Sequential side-chain changes in a two-helix minibinder against a pyruvate kinase C-terminal domain-containing protein

The target was a pyruvate kinase C-terminal domain-containing protein, and the sequence used may be only one domain of it. The binder was a minibinder of 65 residues, made mainly of two helices that both faced the target.

Target sequence: MVVEKSIIYFDKPGEVNTDRVLEAAKKRADELGIRDIVVASTRGGTGVKAVEAFKGYNVVVVTHSAGFREPGGQELEGAAAEKIRKGGGKILTTGHPTAGIDRAIRSKFDTVGYSEIVAQTLRLLCQGMKVVVEIAAMAADAGLIPADKDVVAIAGSSRGADTAVVIKPANSMRLFDLVVREIIAKPSAL

The site on the target combined three kinds of surface. Helical residues, including Tyr114, Ile117, Val118, Thr121, Leu122, Leu124, Leu125, Met129, Val133, Leu175 and Phe176, offered a largely nonpolar face. A strand from Val179 to Ile183 ran along one edge, and a loop from Asp110 to Gly113 lay at another. Leu190 of the target also came within reach of the binder.

Starting design: VDDDDEDAYEGEEAQDYRIARFRANQIMDLVKQMFGDQVSPRDLRIMRRKVIRMIREYLKAKREQ

Here is the predicted structure of the unmutated complex.
């Protein structure tokens, strides 16, 4: 049987799209029998909404690494973290494959490494596309999602969500094995 | 444009272009494998040109420091 599906394209990126993206992601996850969900959330708001929308699923909420803004600092709000955990979600705070050592090298020597070029290339599609690829790899590296089964990944441009994909993850050292199976929603325009 | 434009550049700019083209092709192979048919051939060509330009600008900026 062949199943056709459409992509939702948003006129504008950003937080305004969060509820629609979560709705579309949930519908597609249910259609495909996918129960592993990875969602980016810096301050926790998107994460709280995701654990509520995906009750009973394996929901991994990926934050910025500690020290992303200030040494040792963390942007995730304590109240949001508590709601995420009470909702059964898992919080992942770890290094970013596309921003760690290469960011330090660029800051010190003003030279760009391959991982940052990969990130910038994915951003040509949209910011959320770079993020869904990155958090899928991070969650797989953490052992929080299977690397051999499709998951749904959800991310955005700043706050909230505007991008959702069906993705077969890969560990970051095997990034060429990662496949974006379907784009569920994204901001329009390359 | 790629191979057809090699003679438009001389010296270090020609080497920058060759490096940028080579590295952009490696990155675009990743994009093709990751997204399959979900990124059109037209969009792949646009992305490739932008990646080449990005790397060339980085190489030029570093040389001028």
């Amino acid at each position: 049987m062949v199943v056709e599906k459409s992509i939702i394209y948003f006129d504008k990126p950003g937080e305004v799209n969060t509820d629609r993206v979560l709705e579309a992601a949930k519908k597609r996850a249910d259609e495909l029998g996918i129960r592993d969900i990875v969602v980016a959330s810096t301050r926790g708001g998107t994460g709280v909404k995701a654990v509520e929308a995906f009750k009973g699923y394996n929901v991994v909420v990926v934050t910025h690494s500690a020290g992303f803004r200030e040494p040792g600092g963390q942007e995730l709000e304590g109240a949001a973290a508590e709601k995420i955990r009470k909702g059964g979600g898992k919080i992942l705070t770890t290094g970013h494959p596309t921003a760690g050592i290469d960011r330090a090298i660029r800051s010190k020597f003003d030279t760009v490494g391959y991982s940052e070029i990969v990130a910038q290339t994915l951003r040509l599609l949209c910011q959320g596309m770079k993020v869904v690829v990155e958090i899928a790899a991070m969650a797989a590296d953490a052992g929080l999602i299977p690397a051999d089964k499709d998951v749904v990944a959800i991310a955005g441009s700043s706050r909230g969500a505007d991008t959702a994909v069906v993705i077969k993850p890969a560990n970051s050292m095997r990034l060429f094995d990662l496949v974006v199976r379907e784009i569920i929603a994204k901001p329009s325009a390359l | 444009v790629d191979d057809d434009d090699e003679d438009a550049y001389e010296g270090e700019e020609a080497q920058d272009y060759r490096i940028a083209r080579f590295r952009a092709n490696q990155i675009m192979d990743l994009v093709k494998q990751m997204f399959g048919d979900q990124v059109s051939p037209r969009d792949l060509r646009i992305m490739r040109r932008k990646v080449i330009r990005m790397i060339r600008e980085y190489l030029k900026a570093k040389r001028e420091q």

In the starting design, Arg23, Gln26, Ile27, Leu30, Gln33, Met34 and Phe35 of the binder's first helix met the target. Gln38 and Val39 followed in the loop, and the second helix contributed Asp43, Ile46, Met47, Lys50, Val51, Met54, Ile55 and Tyr58. Changes were made one step at a time, each to the best design so far, called here the working design. Every structure and every binding effect described below was computed, and only experiments could confirm them.

The first step placed asparagine in place of Asp43, near the start of the binder's second helix. The change was predicted to destabilize the complex greatly, and the working design stayed as it was. Asp43 had rested against target Leu190, but the model gave no dependable placement for the variant, so its new contacts could not be read. Asparagine is close to aspartate in size but lacks its negative charge. A contact with a nonpolar leucine does not explain why that loss should matter so much.

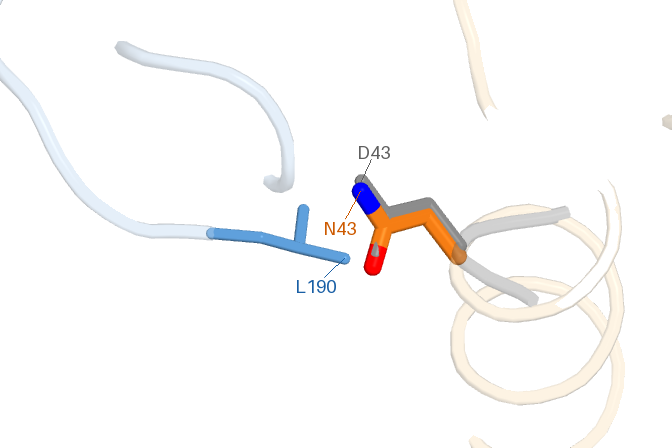
Asparagine in place of Asp43 of the binder (orange, with the old side chain in gray), laid onto the earlier design's pose beside target Leu190 (blue). Throughout, dashed lines are the polar contacts of just the one model drawn; the description keeps to bonds found in a majority of the models.

The second step combined phenylalanine in place of Ile27 with lysine in place of Tyr58. Together they were predicted to destabilize the complex by a large margin, and neither was kept. Ile27, in the first helix, had touched target Tyr114, Ile117 and Thr121, while Tyr58, late in the second helix, had touched Val112. No reliable pose emerged for the pair. The larger phenylalanine may have been too bulky for its place, but the two changes were made together and their shares cannot be separated.

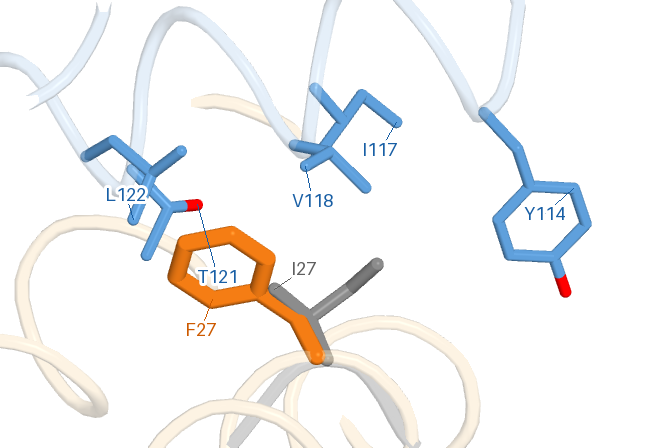
Phenylalanine in place of Ile27 of the binder, laid onto the earlier design's pose, with target Tyr114, Ile117, Val118, Thr121 and Leu122.

The third step put glutamate in place of Met54, in the second helix. A strong destabilization of the complex was predicted, so methionine was retained. Met54 had lain against target Gln120, and the model could not place the glutamate variant with confidence. The change swapped a nonpolar side chain for a negatively charged one, which probably suited this spot poorly, although the single contact with a polar glutamine does not account for the size of the effect.

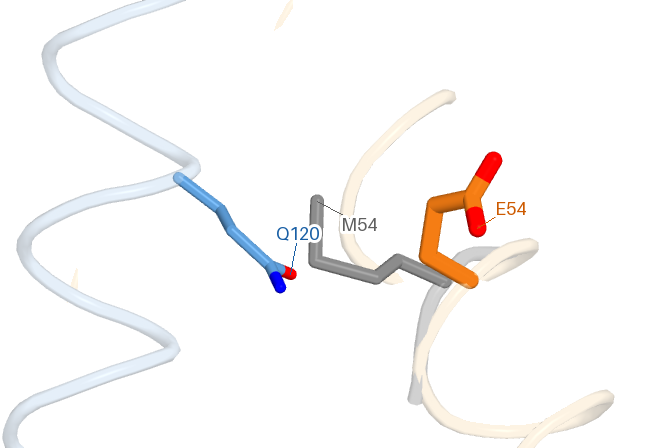
Glutamate in place of Met54 of the binder, laid onto the earlier design's pose, with target Gln120.

The fourth step made two neighboring changes in the second helix: leucine in place of Met47 and methionine in place of Lys50. The pair was predicted to destabilize the complex greatly, and the working design was again unchanged. Met47 had reached target Thr121, Leu124 and Leu125, and Lys50 had lain along Leu124. The variant's position was too uncertain to show what replaced those contacts. Both new side chains were nonpolar, as the surface around Leu124 is, so the contacts alone do not explain the result, nor do they show which change was responsible.

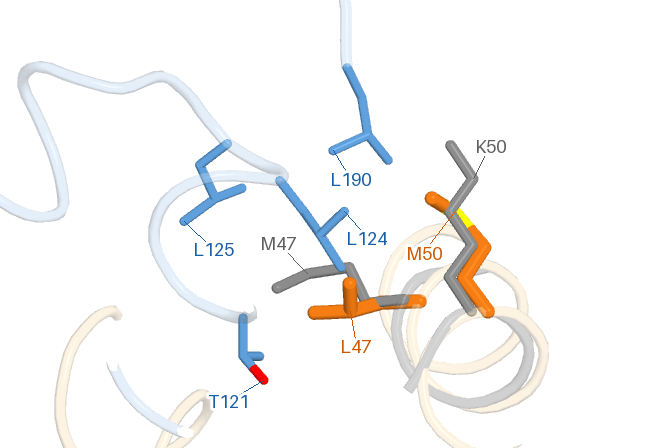
Leucine in place of Met47 and methionine in place of Lys50 of the binder, laid onto the earlier design's pose, with target Thr121, Leu124, Leu125 and Leu190.

The fifth step introduced arginine in place of Leu30, in the middle of the first helix. This was predicted to destabilize the complex severely, and leucine stayed. Leu30 had sat against target Val118, Leu175 and Phe176, all nonpolar. No trustworthy pose was obtained with arginine, and the likely reason is that a positive charge is a poor match for such a greasy patch.

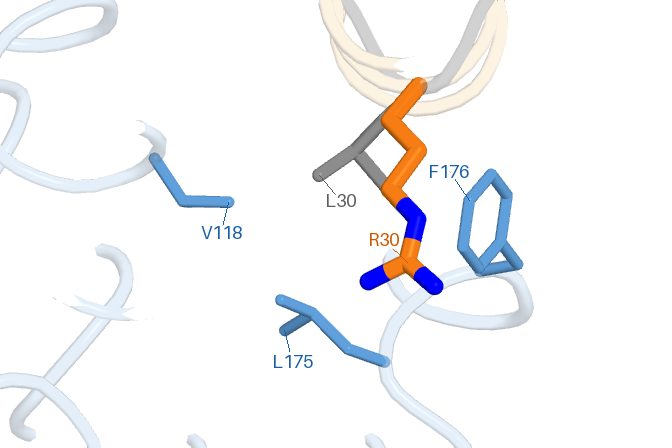
Arginine in place of Leu30 of the binder, laid onto the earlier design's pose, with target Val118, Leu175 and Phe176.

The sixth step tested valine in place of Lys50 by itself. The complex was predicted to be far less stable, and lysine was kept. Lys50 had touched only target Leu124, and the model failed to settle on a position for the variant. Valine is shorter than lysine and carries no charge. Either loss might have contributed, but the contact with Leu124 does not show which.

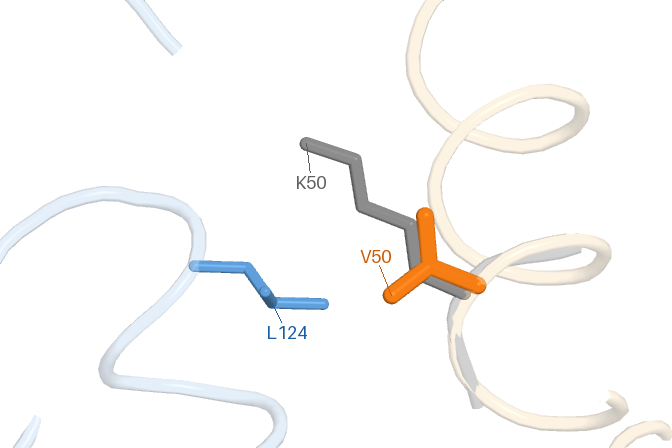
Valine in place of Lys50 of the binder, laid onto the earlier design's pose, with target Leu124.

The seventh step joined aspartate in place of Leu30 with alanine in place of Gln33, one helical turn further along. A large destabilization of the complex was predicted, and both changes were dropped. Leu30 had met Val118, Leu175 and Phe176 of the target, and the Gln33 side chain had hydrogen-bonded to the backbone of Phe176. With the variant's pose unresolved, the effects could not be divided between the two positions. A negative charge facing a nonpolar patch is one plausible cause, and the loss of the glutamine's hydrogen bond is another.

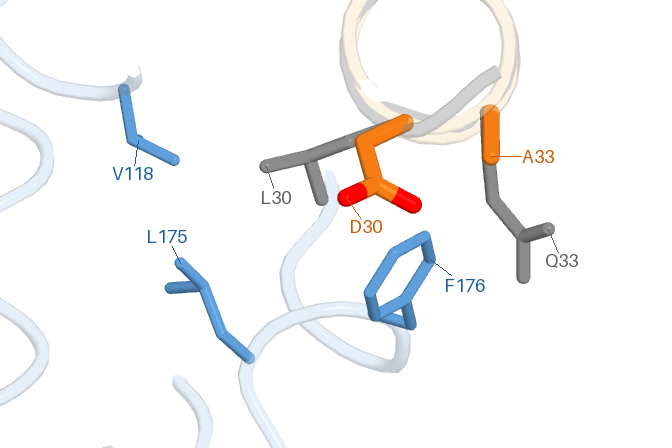
Aspartate in place of Leu30 and alanine in place of Gln33 of the binder, laid onto the earlier design's pose, with target Val118, Leu175 and Phe176.

The eighth step put valine in place of Gln38, in the loop between the helices. It was predicted to stabilize the complex, and the variant became the working design. The Gln38 side chain had hydrogen-bonded to the backbone of target Arg181 and Ile183 and had touched Glu182 and Ile183. Val38 gave up those hydrogen bonds and kept its contact with Ile183. Nearby, Met34 exchanged Leu175 for Phe176, and Leu30 no longer touched Val118. The gain came despite fewer listed contacts, perhaps because a nonpolar side chain suits Ile183 better.

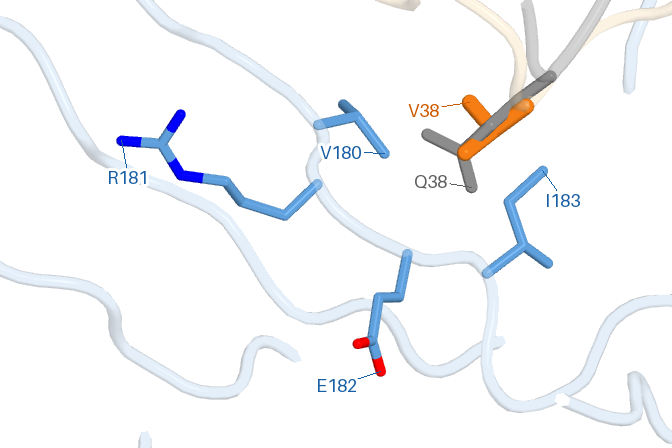
Valine in place of Gln38 of the binder, with target Val180, Arg181, Glu182 and Ile183.

The ninth step placed serine in place of Met47 in this new working design. The prediction was a heavy destabilization of the complex, and methionine remained. Met47 had been in contact with target Thr121, Leu124 and Leu125. No firm pose was found for the variant. Serine is small and polar, so it probably could not fill the space that methionine had occupied against the two leucines.

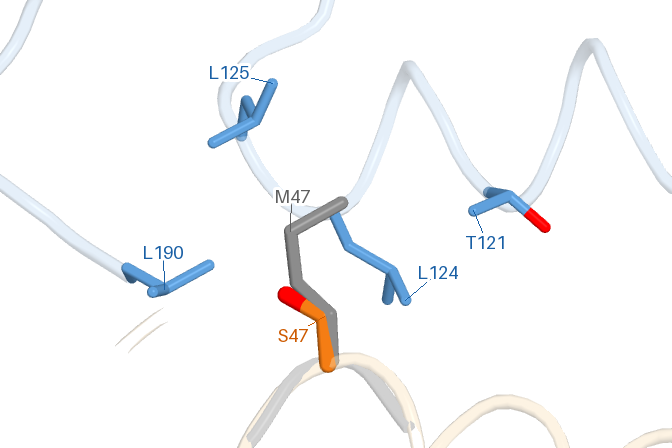
Serine in place of Met47 of the binder, laid onto the earlier design's pose, with target Thr121, Leu124, Leu125 and Leu190.

The tenth step paired aspartate in place of Val39, in the loop, with leucine in place of Val51, in the second helix. The two were predicted to destabilize the complex greatly, and the working design was left alone. Val39 had lain against target Leu125, and Val51 against Thr121. The model offered no dependable arrangement for the pair. A charge placed next to Leu125 is a likely problem, but the larger leucine at position 51 could also have played a part.

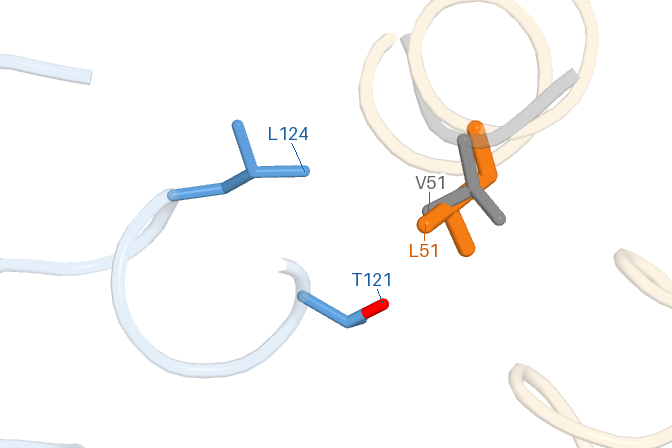
Leucine in place of Val51 of the binder, laid onto the earlier design's pose, with target Thr121 and Leu124.

The eleventh step put methionine in place of Leu30. It was predicted neither to stabilize nor to destabilize the complex noticeably, and the working design kept its leucine. In that design Leu30 touched target Phe176, while Met30 touched both Val118 and Phe176. The two side chains are both nonpolar and similar in size, which probably explains why the exchange made so little difference.

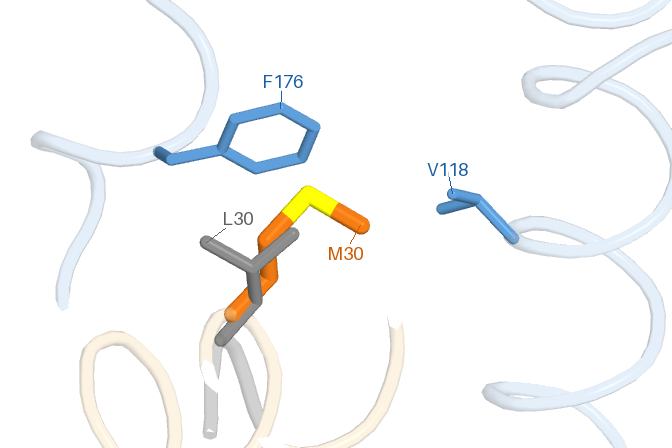
Methionine in place of Leu30 of the binder, with target Val118 and Phe176.

The twelfth step returned to asparagine in place of Asp43, now with Val38 present. Once more the complex was predicted to be strongly destabilized, and aspartate stayed. Asp43 still rested against target Leu190, and the variant again lacked a credible pose. The negative charge appears to matter in both backgrounds, but the contact with Leu190 does not say why.

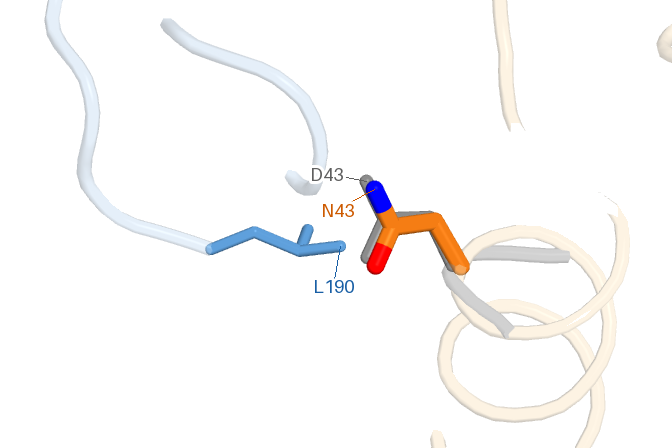
Asparagine in place of Asp43 of the binder, laid onto the pose of the earlier design carrying Val38, with target Leu190.

The thirteenth step set phenylalanine in place of Met34, in the first helix. This change was predicted to destabilize the complex to a large degree and was not carried forward. Met34 had touched target Phe176, and its backbone had hydrogen-bonded to the backbone of Val180. The variant could not be positioned reliably. Phenylalanine is also nonpolar, so its bulkier, more rigid ring is the likelier source of trouble.

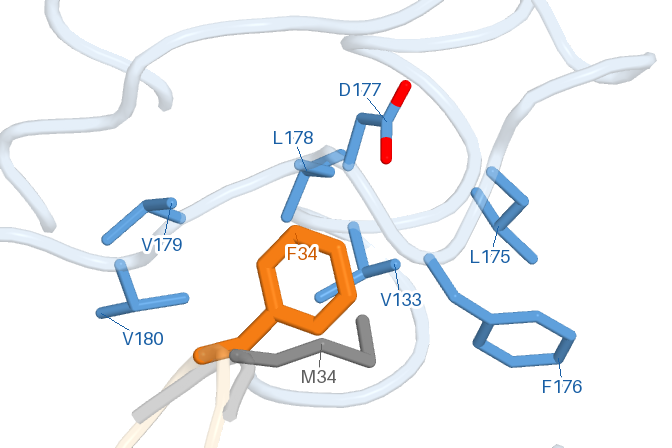
Phenylalanine in place of Met34 of the binder, laid onto the earlier design's pose, with target Val133, Leu175, Phe176, Asp177, Leu178, Val179 and Val180.

The fourteenth step placed leucine in place of Arg23, early in the first helix. The complex was predicted to be much less stable, and arginine was retained. Arg23 had both hydrogen-bonded to target Tyr114 and lain against it. No convincing pose was returned for the variant. Leucine cannot make a side-chain hydrogen bond, and that loss probably contributed.

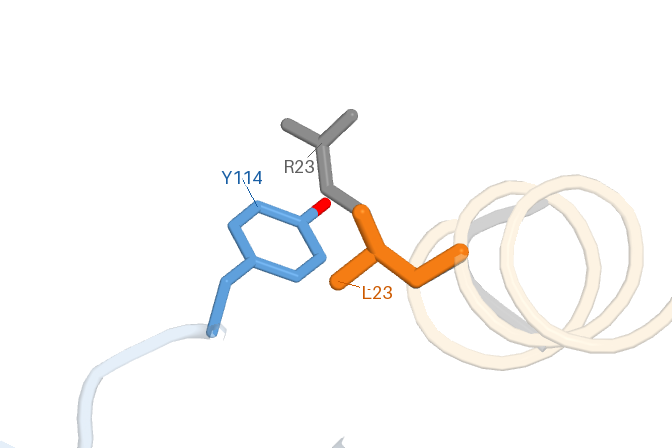
Leucine in place of Arg23 of the binder, laid onto the earlier design's pose, with target Tyr114.

The fifteenth step put valine in place of Ile27. The change was predicted to stabilize the complex, and it was carried forward into the working design. Ile27 had touched target Tyr114, Ile117 and Thr121; Val27 kept all three and added Val118. Around it, the Arg23 side chain gained a hydrogen bond to the backbone of Val112, Gln26 came against Tyr114, and Leu30 regained Val118, while Met34 lost Phe176. The smaller side chain may have allowed a closer fit here.

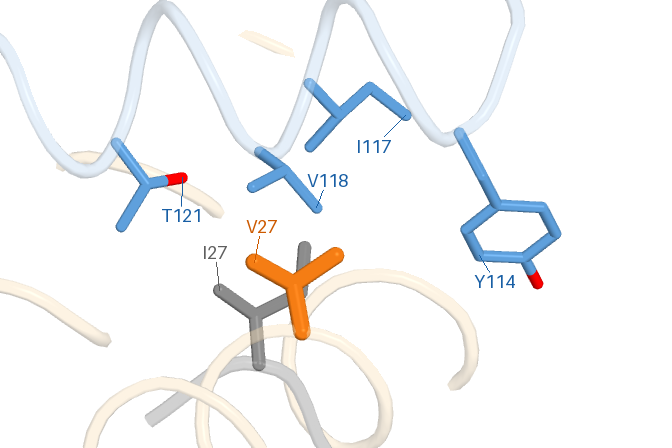
Valine in place of Ile27 of the binder, with target Tyr114, Ile117, Val118 and Thr121.

The sixteenth step combined glutamine in place of Asp29 with histidine in place of Tyr58. Together they were predicted to stabilize the complex, and both entered the working design. Residue 29 made only marginal contact with target Phe176 before and after. Tyr58 had hydrogen-bonded to the backbone of Asp110 and Thr111 and had touched Asp110, Thr111 and Val112. His58 kept the bond to the Asp110 backbone and its contacts with Asp110 and Val112, but lost Thr111. Elsewhere, Arg23 reached Ile117 and Val31 reached Thr121. The contacts do not clearly explain the gain, and the two changes were not tested apart.

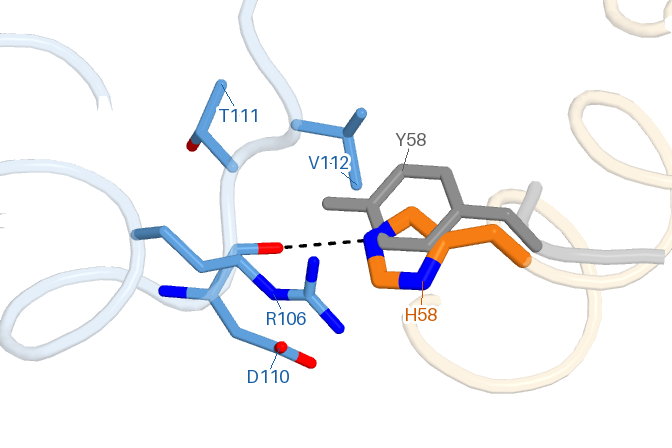
Histidine in place of Tyr58 of the binder, with target Arg106, Asp110, Thr111 and Val112.

The design from this last step was the overall best, and it was predicted to be far more stable in complex with the target than the starting design. It carried four changes: Val27, Gln29, Val38 and His58.

Final design: VDDDDEDAYEGEEAQDYRIARFRANQVMQLVKQMFGDVVSPRDLRIMRRKVIRMIREHLKAKREQ

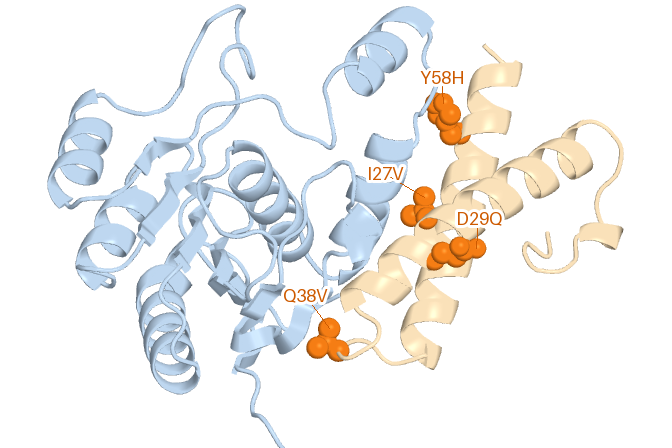
The whole final complex, with the target in pale blue, the binder in pale orange, and the side chains that differ from the starting design shown as orange spheres.

Taken together, the predictions favor a binder whose first helix presents compact or flexible nonpolar side chains to the target's helical face. At position 30, leucine and methionine were about equal, whereas arginine was strongly disfavored, as was aspartate when combined with the loss of Gln33. At position 27, valine was preferred to isoleucine; phenylalanine did badly, though only alongside a second change. Methionine was favored over phenylalanine at position 34, and arginine over leucine at position 23, beside Tyr114. In the loop, valine at position 38 suited the strand edge near Ile183 better than glutamine did.

On the second helix, the predictions favor keeping Asp43, Met47, Lys50 and Met54. Serine at 47, valine at 50, glutamate at 54 and asparagine at 43 were each strongly disfavored on their own, although the contacts of Asp43 and Lys50 do not reveal why those residues matter. Histidine at position 58, near Asp110 and Val112, was favored only together with Gln29, so its own value remains open. Aspartate at 39 and leucine at 51 were tested only as a pair, and are best avoided together. Gln26, Phe35, Lys62 and Gln65 also met the target in the final model, but no change tested them. The clearest things to avoid are a charge against the patch formed by Val118, Leu175 and Phe176, and a small polar residue against Leu124 and Leu125.